Interviewer: The site on this ester cyclase mixes greasy side chains with charged ones, largely along strands. How does a 63-residue minibinder cover the first kind while accommodating the second?

The target is: MQTLNDIYLAYLDSLNHQAFDELGTFVDDNVEHNGRPFGLSGYRDMLVKDFADIPDLRFEAEILVSDATRLAARLFFDCTPKSIFMDLPVNGRRVQFCEHVFYDFEQAKIRRVWSVLDKVAIERQLG

The starting binder is: MTEEEIAALEEILEFLEDMIEDYKNGDAYIDIDSEEDYEELLIFYEEILEKAESGDVEFKIKV

In silico complex, binder last:
């Protein structure tokens, strides 16, 4: 049986290829993100914007843990936001930071997402 | 579960607790709509940690 870790790694691979037409394979039509009812189209728009703002964005999982319906991940980023990112004037500087992200799955699709980004780490790099 | 895996999960829990505390003090950049959602995150992770200690989860490091 395919685990949520296996499904999630396939999802991250699809993001890294910007295969957003296939997003509905992994993400529920009624997905919520940080308490907001984004829906599939809002979730896709967020990802499209993320890659537009950070052309070298790549999702790398450092830690995955899951049970039958829930998954927690630590993601590592090493990338170069073009201008403003998280209200910080990164302005083309290369930065490294982590995201801790938590998911509820329904029918093997992402239904709710809670995302925590380490903005302080970026601030410290910007000086 | 290995000691390395346990230590990694505890580090993530500690990090989440710090971020939630920073939000409550007005210092955080966690874009979550309510304190209830922050509490759910902590509970979620504590449950995952507990299950990981009993072997009821799949765990990977450095995938």
């Amino acid at each position: 049986m395919q685990t949520l870790n296996d499904i999630y790694l396939a999802y991250l691979d699809s993001l890294n290829h910007q295969a957003f037409d296939e997003l509905g394979t992994f993400v529920d039509d009624n997905v919520e993100h940080n308490g907001r009812p984004f829906g599939l189209s809002g979730y896709r728009d967020m990802l499209v914007k993320d890659f537009a703002d950070i052309p070298d964005l790549r999702f790398e999982a450092e830690i995955l843990v899951s049970d039958a319906t829930r998954l927690a991940a630590r993601l590592f980023f090493d990338c170069t936001p073009k201008s403003i990112f998280m209200d910080l004037p990164v302005n083309g500087r290369r930065v490294q930071f982590c995201e801790h992200v938590f998911y509820d799955f329904e029918q093997a699709k992402i239904r709710r997402v809670w995302s925590v980004l380490d903005k302080v780490a970026i601030e410290r790099q910007l000086g | 579960m290995t000691e390395e895996e346990i230590a990694a999960l505890e580090e993530i829990l500690e990090f989440l607790e710090d971020m939630i505390e920073d939000y409550k003090n007005g210092d955080a950049y966690i874009d979550i709509d309510s304190e209830e959602d922050y509490e759910e995150l902590l509970i979620f992770y504590e449950e995952i940690l507990e299950k990981a200690e009993s072997g009821d989860v799949e765990f990977k490091i450095k995938v």

Designer: Each trial edits the best binder so far, the baseline. Structures and effects on binding are predictions, presumably reasonable, but none is measured.

Interviewer: The first trial changes Ile48 to Leu in helix 2 and Phe59 to Val in the strand. What do they touch beforehand?

Designer: Nothing certain, since the start has no reliable placement. The pair scores above it and becomes the baseline. Leu48 meets target Val65 and Asp67, and Val59 also meets Val65. Both may suit that nonpolar spot, but neither earns separate credit.

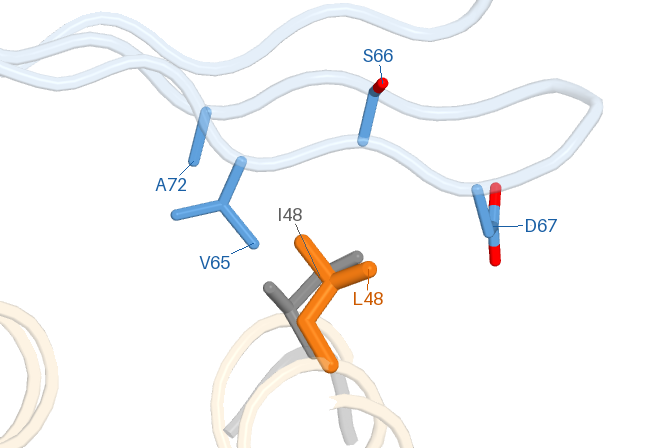
Ile48 to Leu near target Val65 and Asp67, with the old side chain gray, the new orange and the target blue. In every panel, a dashed line is a polar contact in that particular model; some don't hold up in repeat predictions, and the text doesn't count them.

Interviewer: What about Phe15 to Met, in helix 1?

Designer: Phe15 rests against target His100 and Val116. The edit is a predicted loss, and the binder has no dependable position afterward. Flexible methionine probably cannot replace the ring's broad, rigid face.

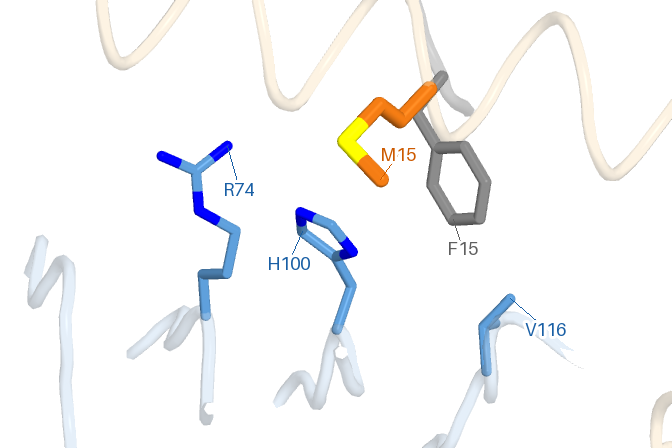
Phe15 to Met near target His100 and Val116.

Interviewer: And Asp31 to Trp with Glu58 to Leu?

Designer: Loop residue Asp31 forms a salt bridge with target Arg36. Glu58, in the strand, touches target Thr3 and Asn5. The pair underperforms in silico, leaving the placement uncertain. Greasy groups may fit these polar surroundings poorly, though either edit could be responsible.

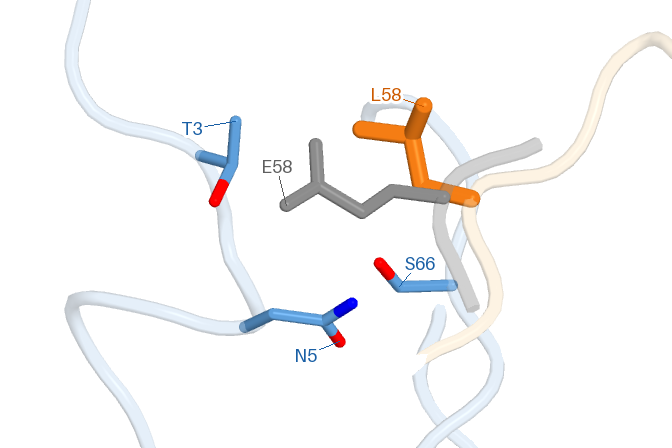
Glu58 to Leu near target Thr3 and Asn5.

Interviewer: Phe44 to Asn, in helix 2?

Designer: Phe44 lies against target Arg70 and Phe102. The variant scores about level, so the baseline stays. Asn44 keeps the Phe102 contact, suggesting that a ring is optional here.

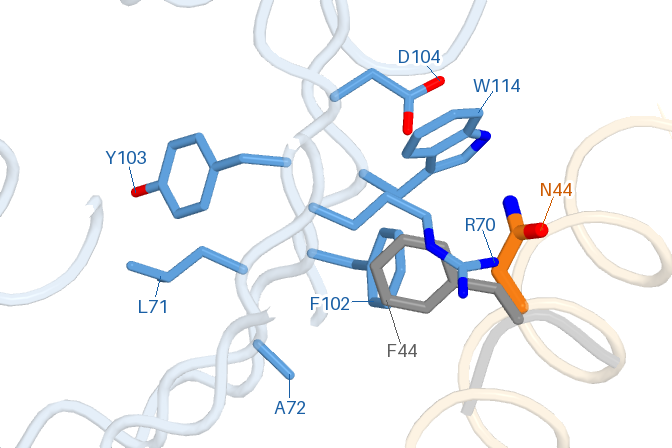
Phe44 to Asn near target Arg70 and Phe102.

Interviewer: How does Ile12 to His fare alongside Val57 to Tyr?

Designer: Ile12, in helix 1, contacts target Ile63 and His100, while loop residue Val57 touches target Val65, Ser66 and Asp67. Together the edits score far below the baseline, with no convincing arrangement left. Bulkier, more polar rings may disrupt close packing at either position or both.

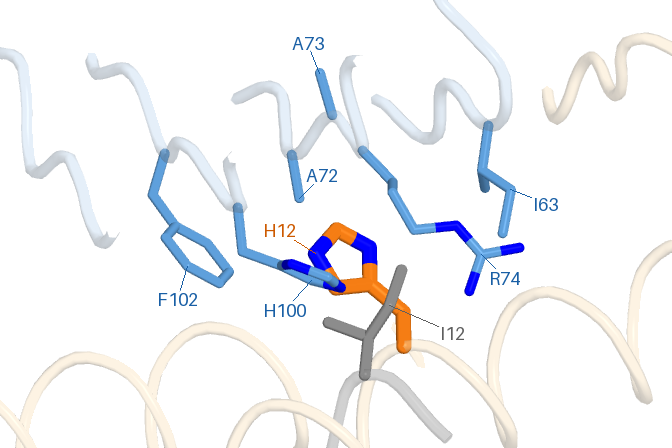
Ile12 to His near target Ile63 and His100.

Interviewer: Glu11 to Thr, in helix 1?

Designer: Glu11 makes a salt bridge with target Arg74. The edit brings a large predicted gain and is carried forward. Thr11 only grazes target Ile63 and Arg74, but binder Ile12 now reaches target Val65 and Ala73, and binder Phe15 reaches target Phe102. The helix may be settling differently, which the threonine's own contacts hardly explain.

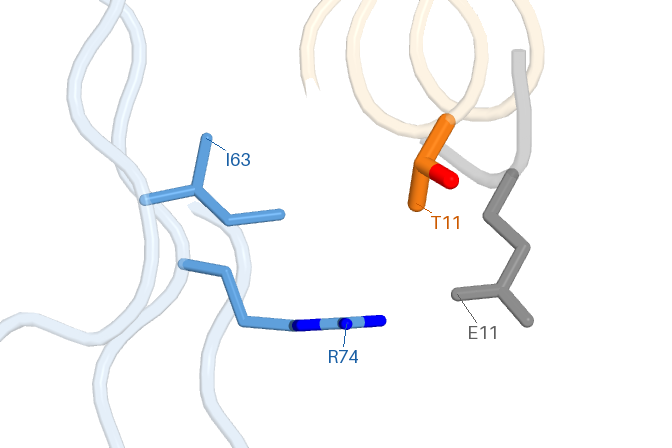
Glu11 to Thr near target Ile63 and Arg74.

Interviewer: What happens with Leu41 to Ala, in helix 2?

Designer: Leu41 leans on target Trp114. The variant underperforms in silico by a wide margin. Ala41 still touches that ring, but binder Ile12 and Phe15 lose their newly gained contacts. Leucine's bulk probably supports the packing of both helices.

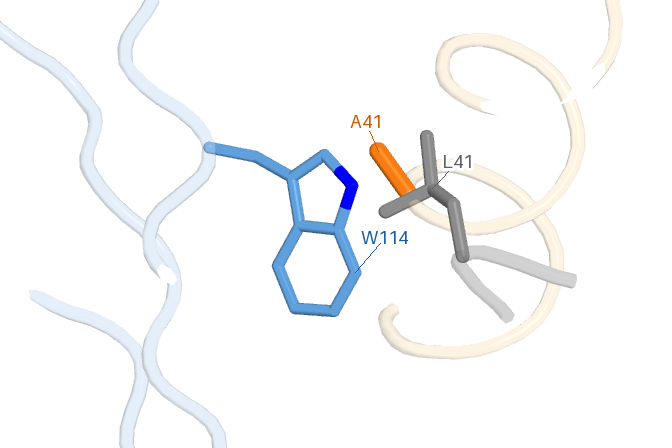
Leu41 to Ala near target Trp114.

Interviewer: Lys62 to Arg, near the binder's end?

Designer: Lys62 has a salt bridge to target Glu60 and a backbone hydrogen bond to target Glu62. There is no appreciable predicted change. Arg62 loses the bridge but keeps the backbone bond, which may matter more.

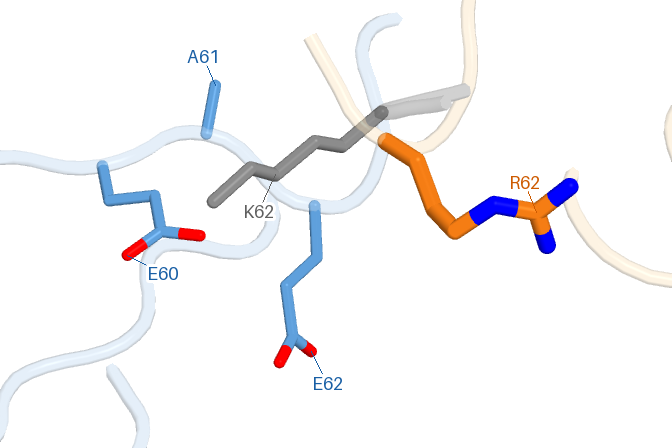
Lys62 to Arg near target Glu60 and Glu62.

Interviewer: And Ile30 to Tyr, in the loop between the helices?

Designer: Ile30 touches target Val116. Tyrosine outperforms it in silico and joins the baseline. Tyr30 keeps that partner, while binder Ile32 gains contact with target Asn34 and binder Glu40 forms a salt bridge with target Arg112. The larger ring may seat the loop better.

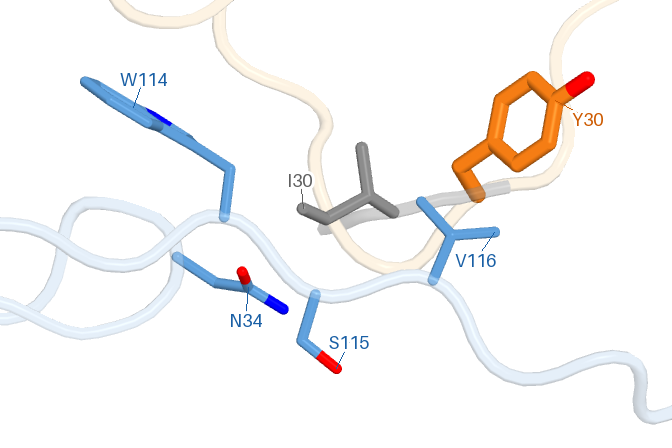
Ile30 to Tyr near target Asn34, Trp114 and Val116.

Interviewer: Next comes Tyr30 to Ser with Asp37 to Asn.

Designer: Tyr30 covers target Val116, and Asp37, in helix 2, hydrogen-bonds to target Trp114. This pair scores below the baseline. Asn37 preserves the bond, whereas Ser30 makes no lasting contact. Lost bulk at 30 is a plausible cause, but the edits are not separated.

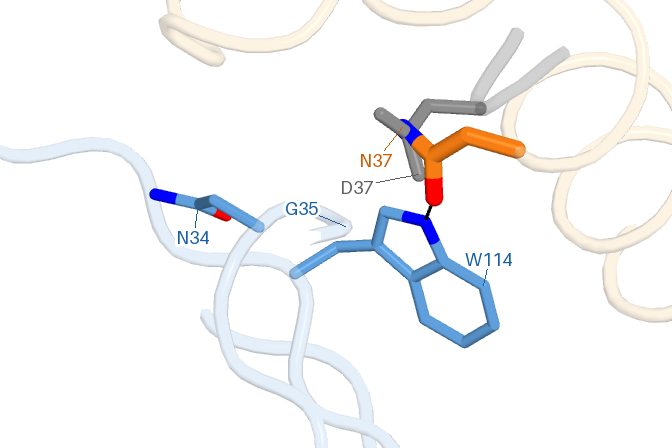
Asp37 to Asn near target Gly35 and Trp114.

Interviewer: Lys60 to Trp, in the strand?

Designer: Lys60 touches target Leu9 and pairs its backbone with target Leu64. The two versions score much alike. Trp60 keeps both interactions and spreads over target Ala61, Glu62 and Leu64, so extra contact need not improve the prediction.

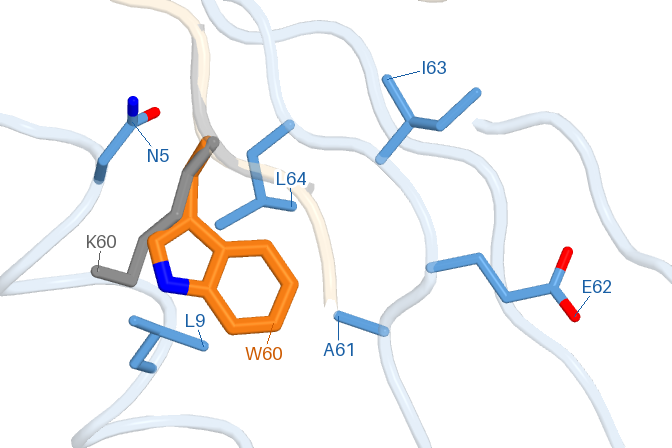
Lys60 to Trp near target Leu9, Glu62 and Leu64.

Interviewer: What of Tyr29 to Arg, in the loop?

Designer: Tyr29 has no consistent partner on the target. The outcome is essentially unchanged. Arg29 finds none either, which probably explains the tolerance.

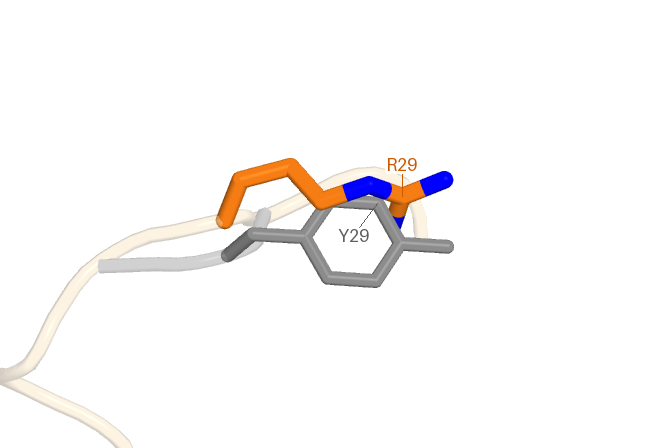
Tyr29 to Arg, with no target residue close enough to draw.

Interviewer: Met19 to Tyr, in helix 1?

Designer: Met19 spans target Phe102 and Val116. The result is a predicted loss. Tyr19 retains only Val116, perhaps because a stiff ring cannot bend toward both as methionine does.

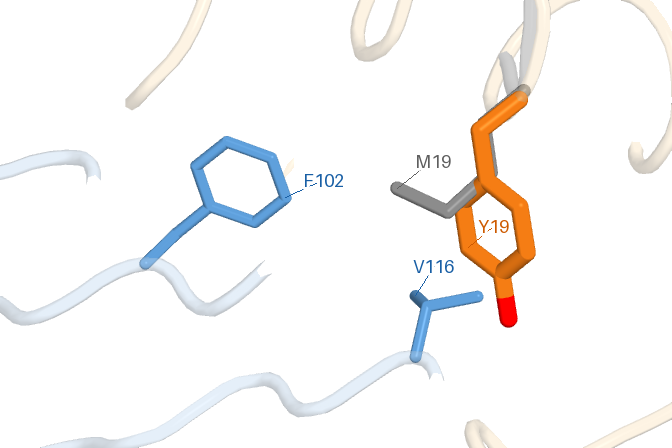
Met19 to Tyr near target Phe102 and Val116.

Interviewer: How about Glu58 to Thr?

Designer: Glu58 hydrogen-bonds to target Thr3 and Asn5 but sits near the like charge of target Asp6. The variant scores on a par with the baseline. Thr58 keeps the backbone-mediated bonds to target Asn5 and Ser66. Losing the side-chain bonds may be offset by relieving repulsion.

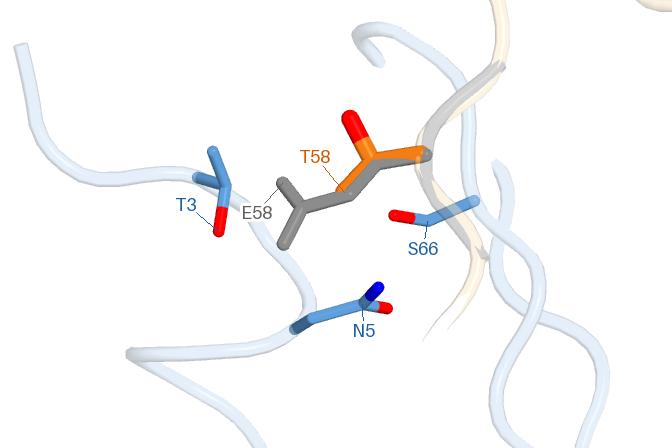
Glu58 to Thr near target Thr3, Asn5 and Ser66.

Interviewer: Leu42 to Lys together with Lys60 to Trp?

Designer: Leu42, in helix 2, makes no regular target contact, and Lys60 still meets target Leu9 and Leu64. The prediction hardly moves. Lys42 also stays clear of the target, and Trp60 again adds contact without evident benefit.

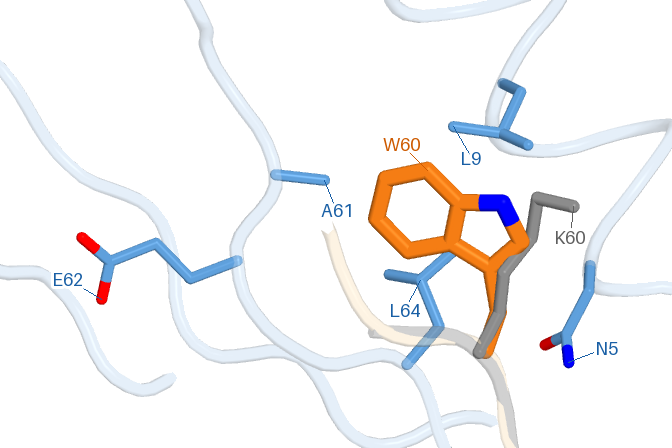
Lys60 to Trp near target Leu9, Ala61 and Leu64.

Interviewer: And Asp31 to His with Glu58 to Thr?

Designer: Asp31 hydrogen-bonds to target Asn34 and pairs with target Arg36, while Glu58 bonds to target Thr3 and Asn5. The combination underperforms in silico. His31 merely touches Asn34, and Thr58 keeps its backbone bonds. Since Thr58 alone is neutral, losing Asp31's polar interactions is the likelier cause, even though binder Asp33 takes up Arg36.

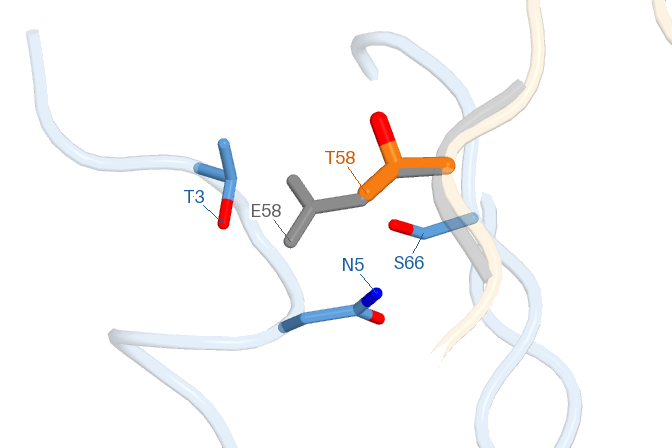
Glu58 to Thr near target Thr3, Asn5 and Ser66.

Interviewer: Ala8 to Gly, in helix 1?

Designer: Ala8 sits against target Ile63. The edit yields neither a clear predicted gain nor a loss. Gly8 just brushes Ile63, so the methyl group seems to contribute little.

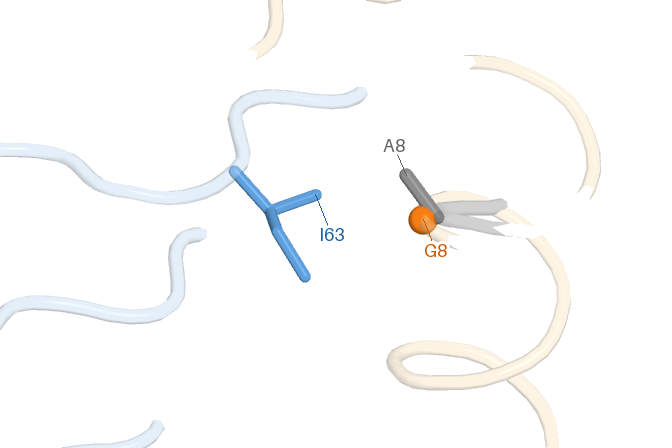
Ala8 to Gly near target Ile63.

Interviewer: What if Tyr29 to Arg accompanies Glu58 to Thr?

Designer: Tyr29 lacks a stable target partner, and Glu58 engages target Thr3 and Asn5. The pair scores roughly even with the baseline. Arg29 stays free and Thr58 retains its backbone bonds, matching their separate behavior.

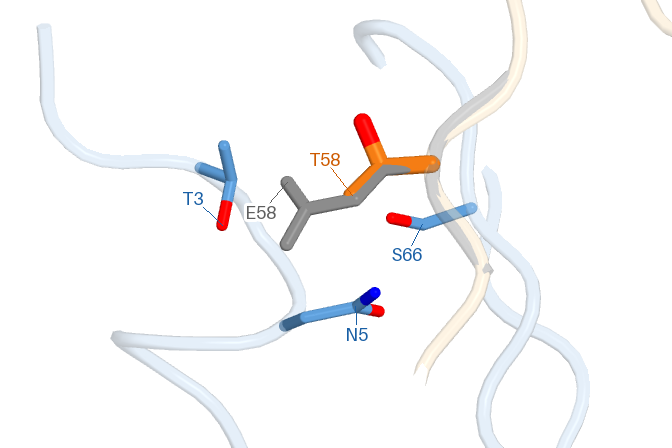
Glu58 to Thr near target Thr3, Asn5 and Ser66.

Interviewer: And Thr11 to Glu, restoring the original residue?

Designer: Thr11 now rests on target Ile63. The reversal scores about the same, and the baseline stands. Glu11 regains its salt bridge to target Arg74 and hydrogen-bonds to target His100. Threonine's earlier advantage may therefore depend on context, since Tyr30 has arrived in between, but the contacts do not settle this.

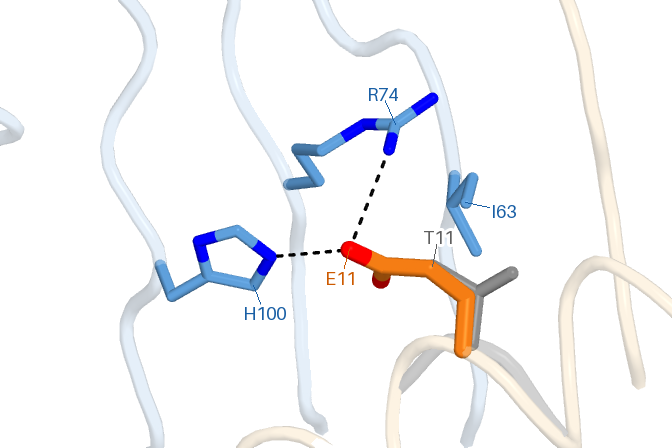
Thr11 to Glu near target Ile63, Arg74 and His100.

Interviewer: Which design comes out best overall?

Designer: The one carrying Glu11 to Thr, Ile30 to Tyr, Ile48 to Leu and Phe59 to Val. It scores far above the start and has a confidently predicted interface.

Its sequence is: MTEEEIAALETILEFLEDMIEDYKNGDAYYDIDSEEDYEELLIFYEELLEKAESGDVEVKIKV

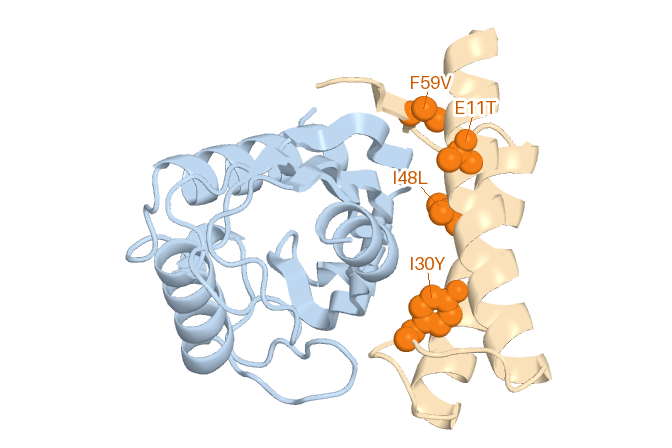
The final complex, with the target pale blue, the binder pale orange and side chains that differ from the start as orange spheres.

Interviewer: So what does this target want from a binder?

Designer: The predictions favor well-fitted nonpolar side chains over its strands. That means a ring at binder position 15 and flexible methionine at 19 against target Phe102 and Val116, tyrosine at 30 on Val116, and leucine at 41 against target Trp114. Ile12 and Leu48 cover target Val65, although both are tested only in paired edits, as is Val59.

Around that patch, the predictions favor an acid at binder position 31 facing target Arg36. The binder's strand and tail hold on through backbone bonds to target Glu62, Leu64 and Ser66, which survive several side-chain swaps. Positions 8, 29, 42, 44, 60 and 62 tolerate the replacements tried, 58 accepts threonine, and 11 takes threonine or glutamate once Tyr30 is present.

They disfavor shrinking Leu41, trading Phe15 for methionine or putting tyrosine at 19. Less certainly, they warn against removing the charge at 31, cutting back Tyr30, or placing polar rings at 12 and 57 together.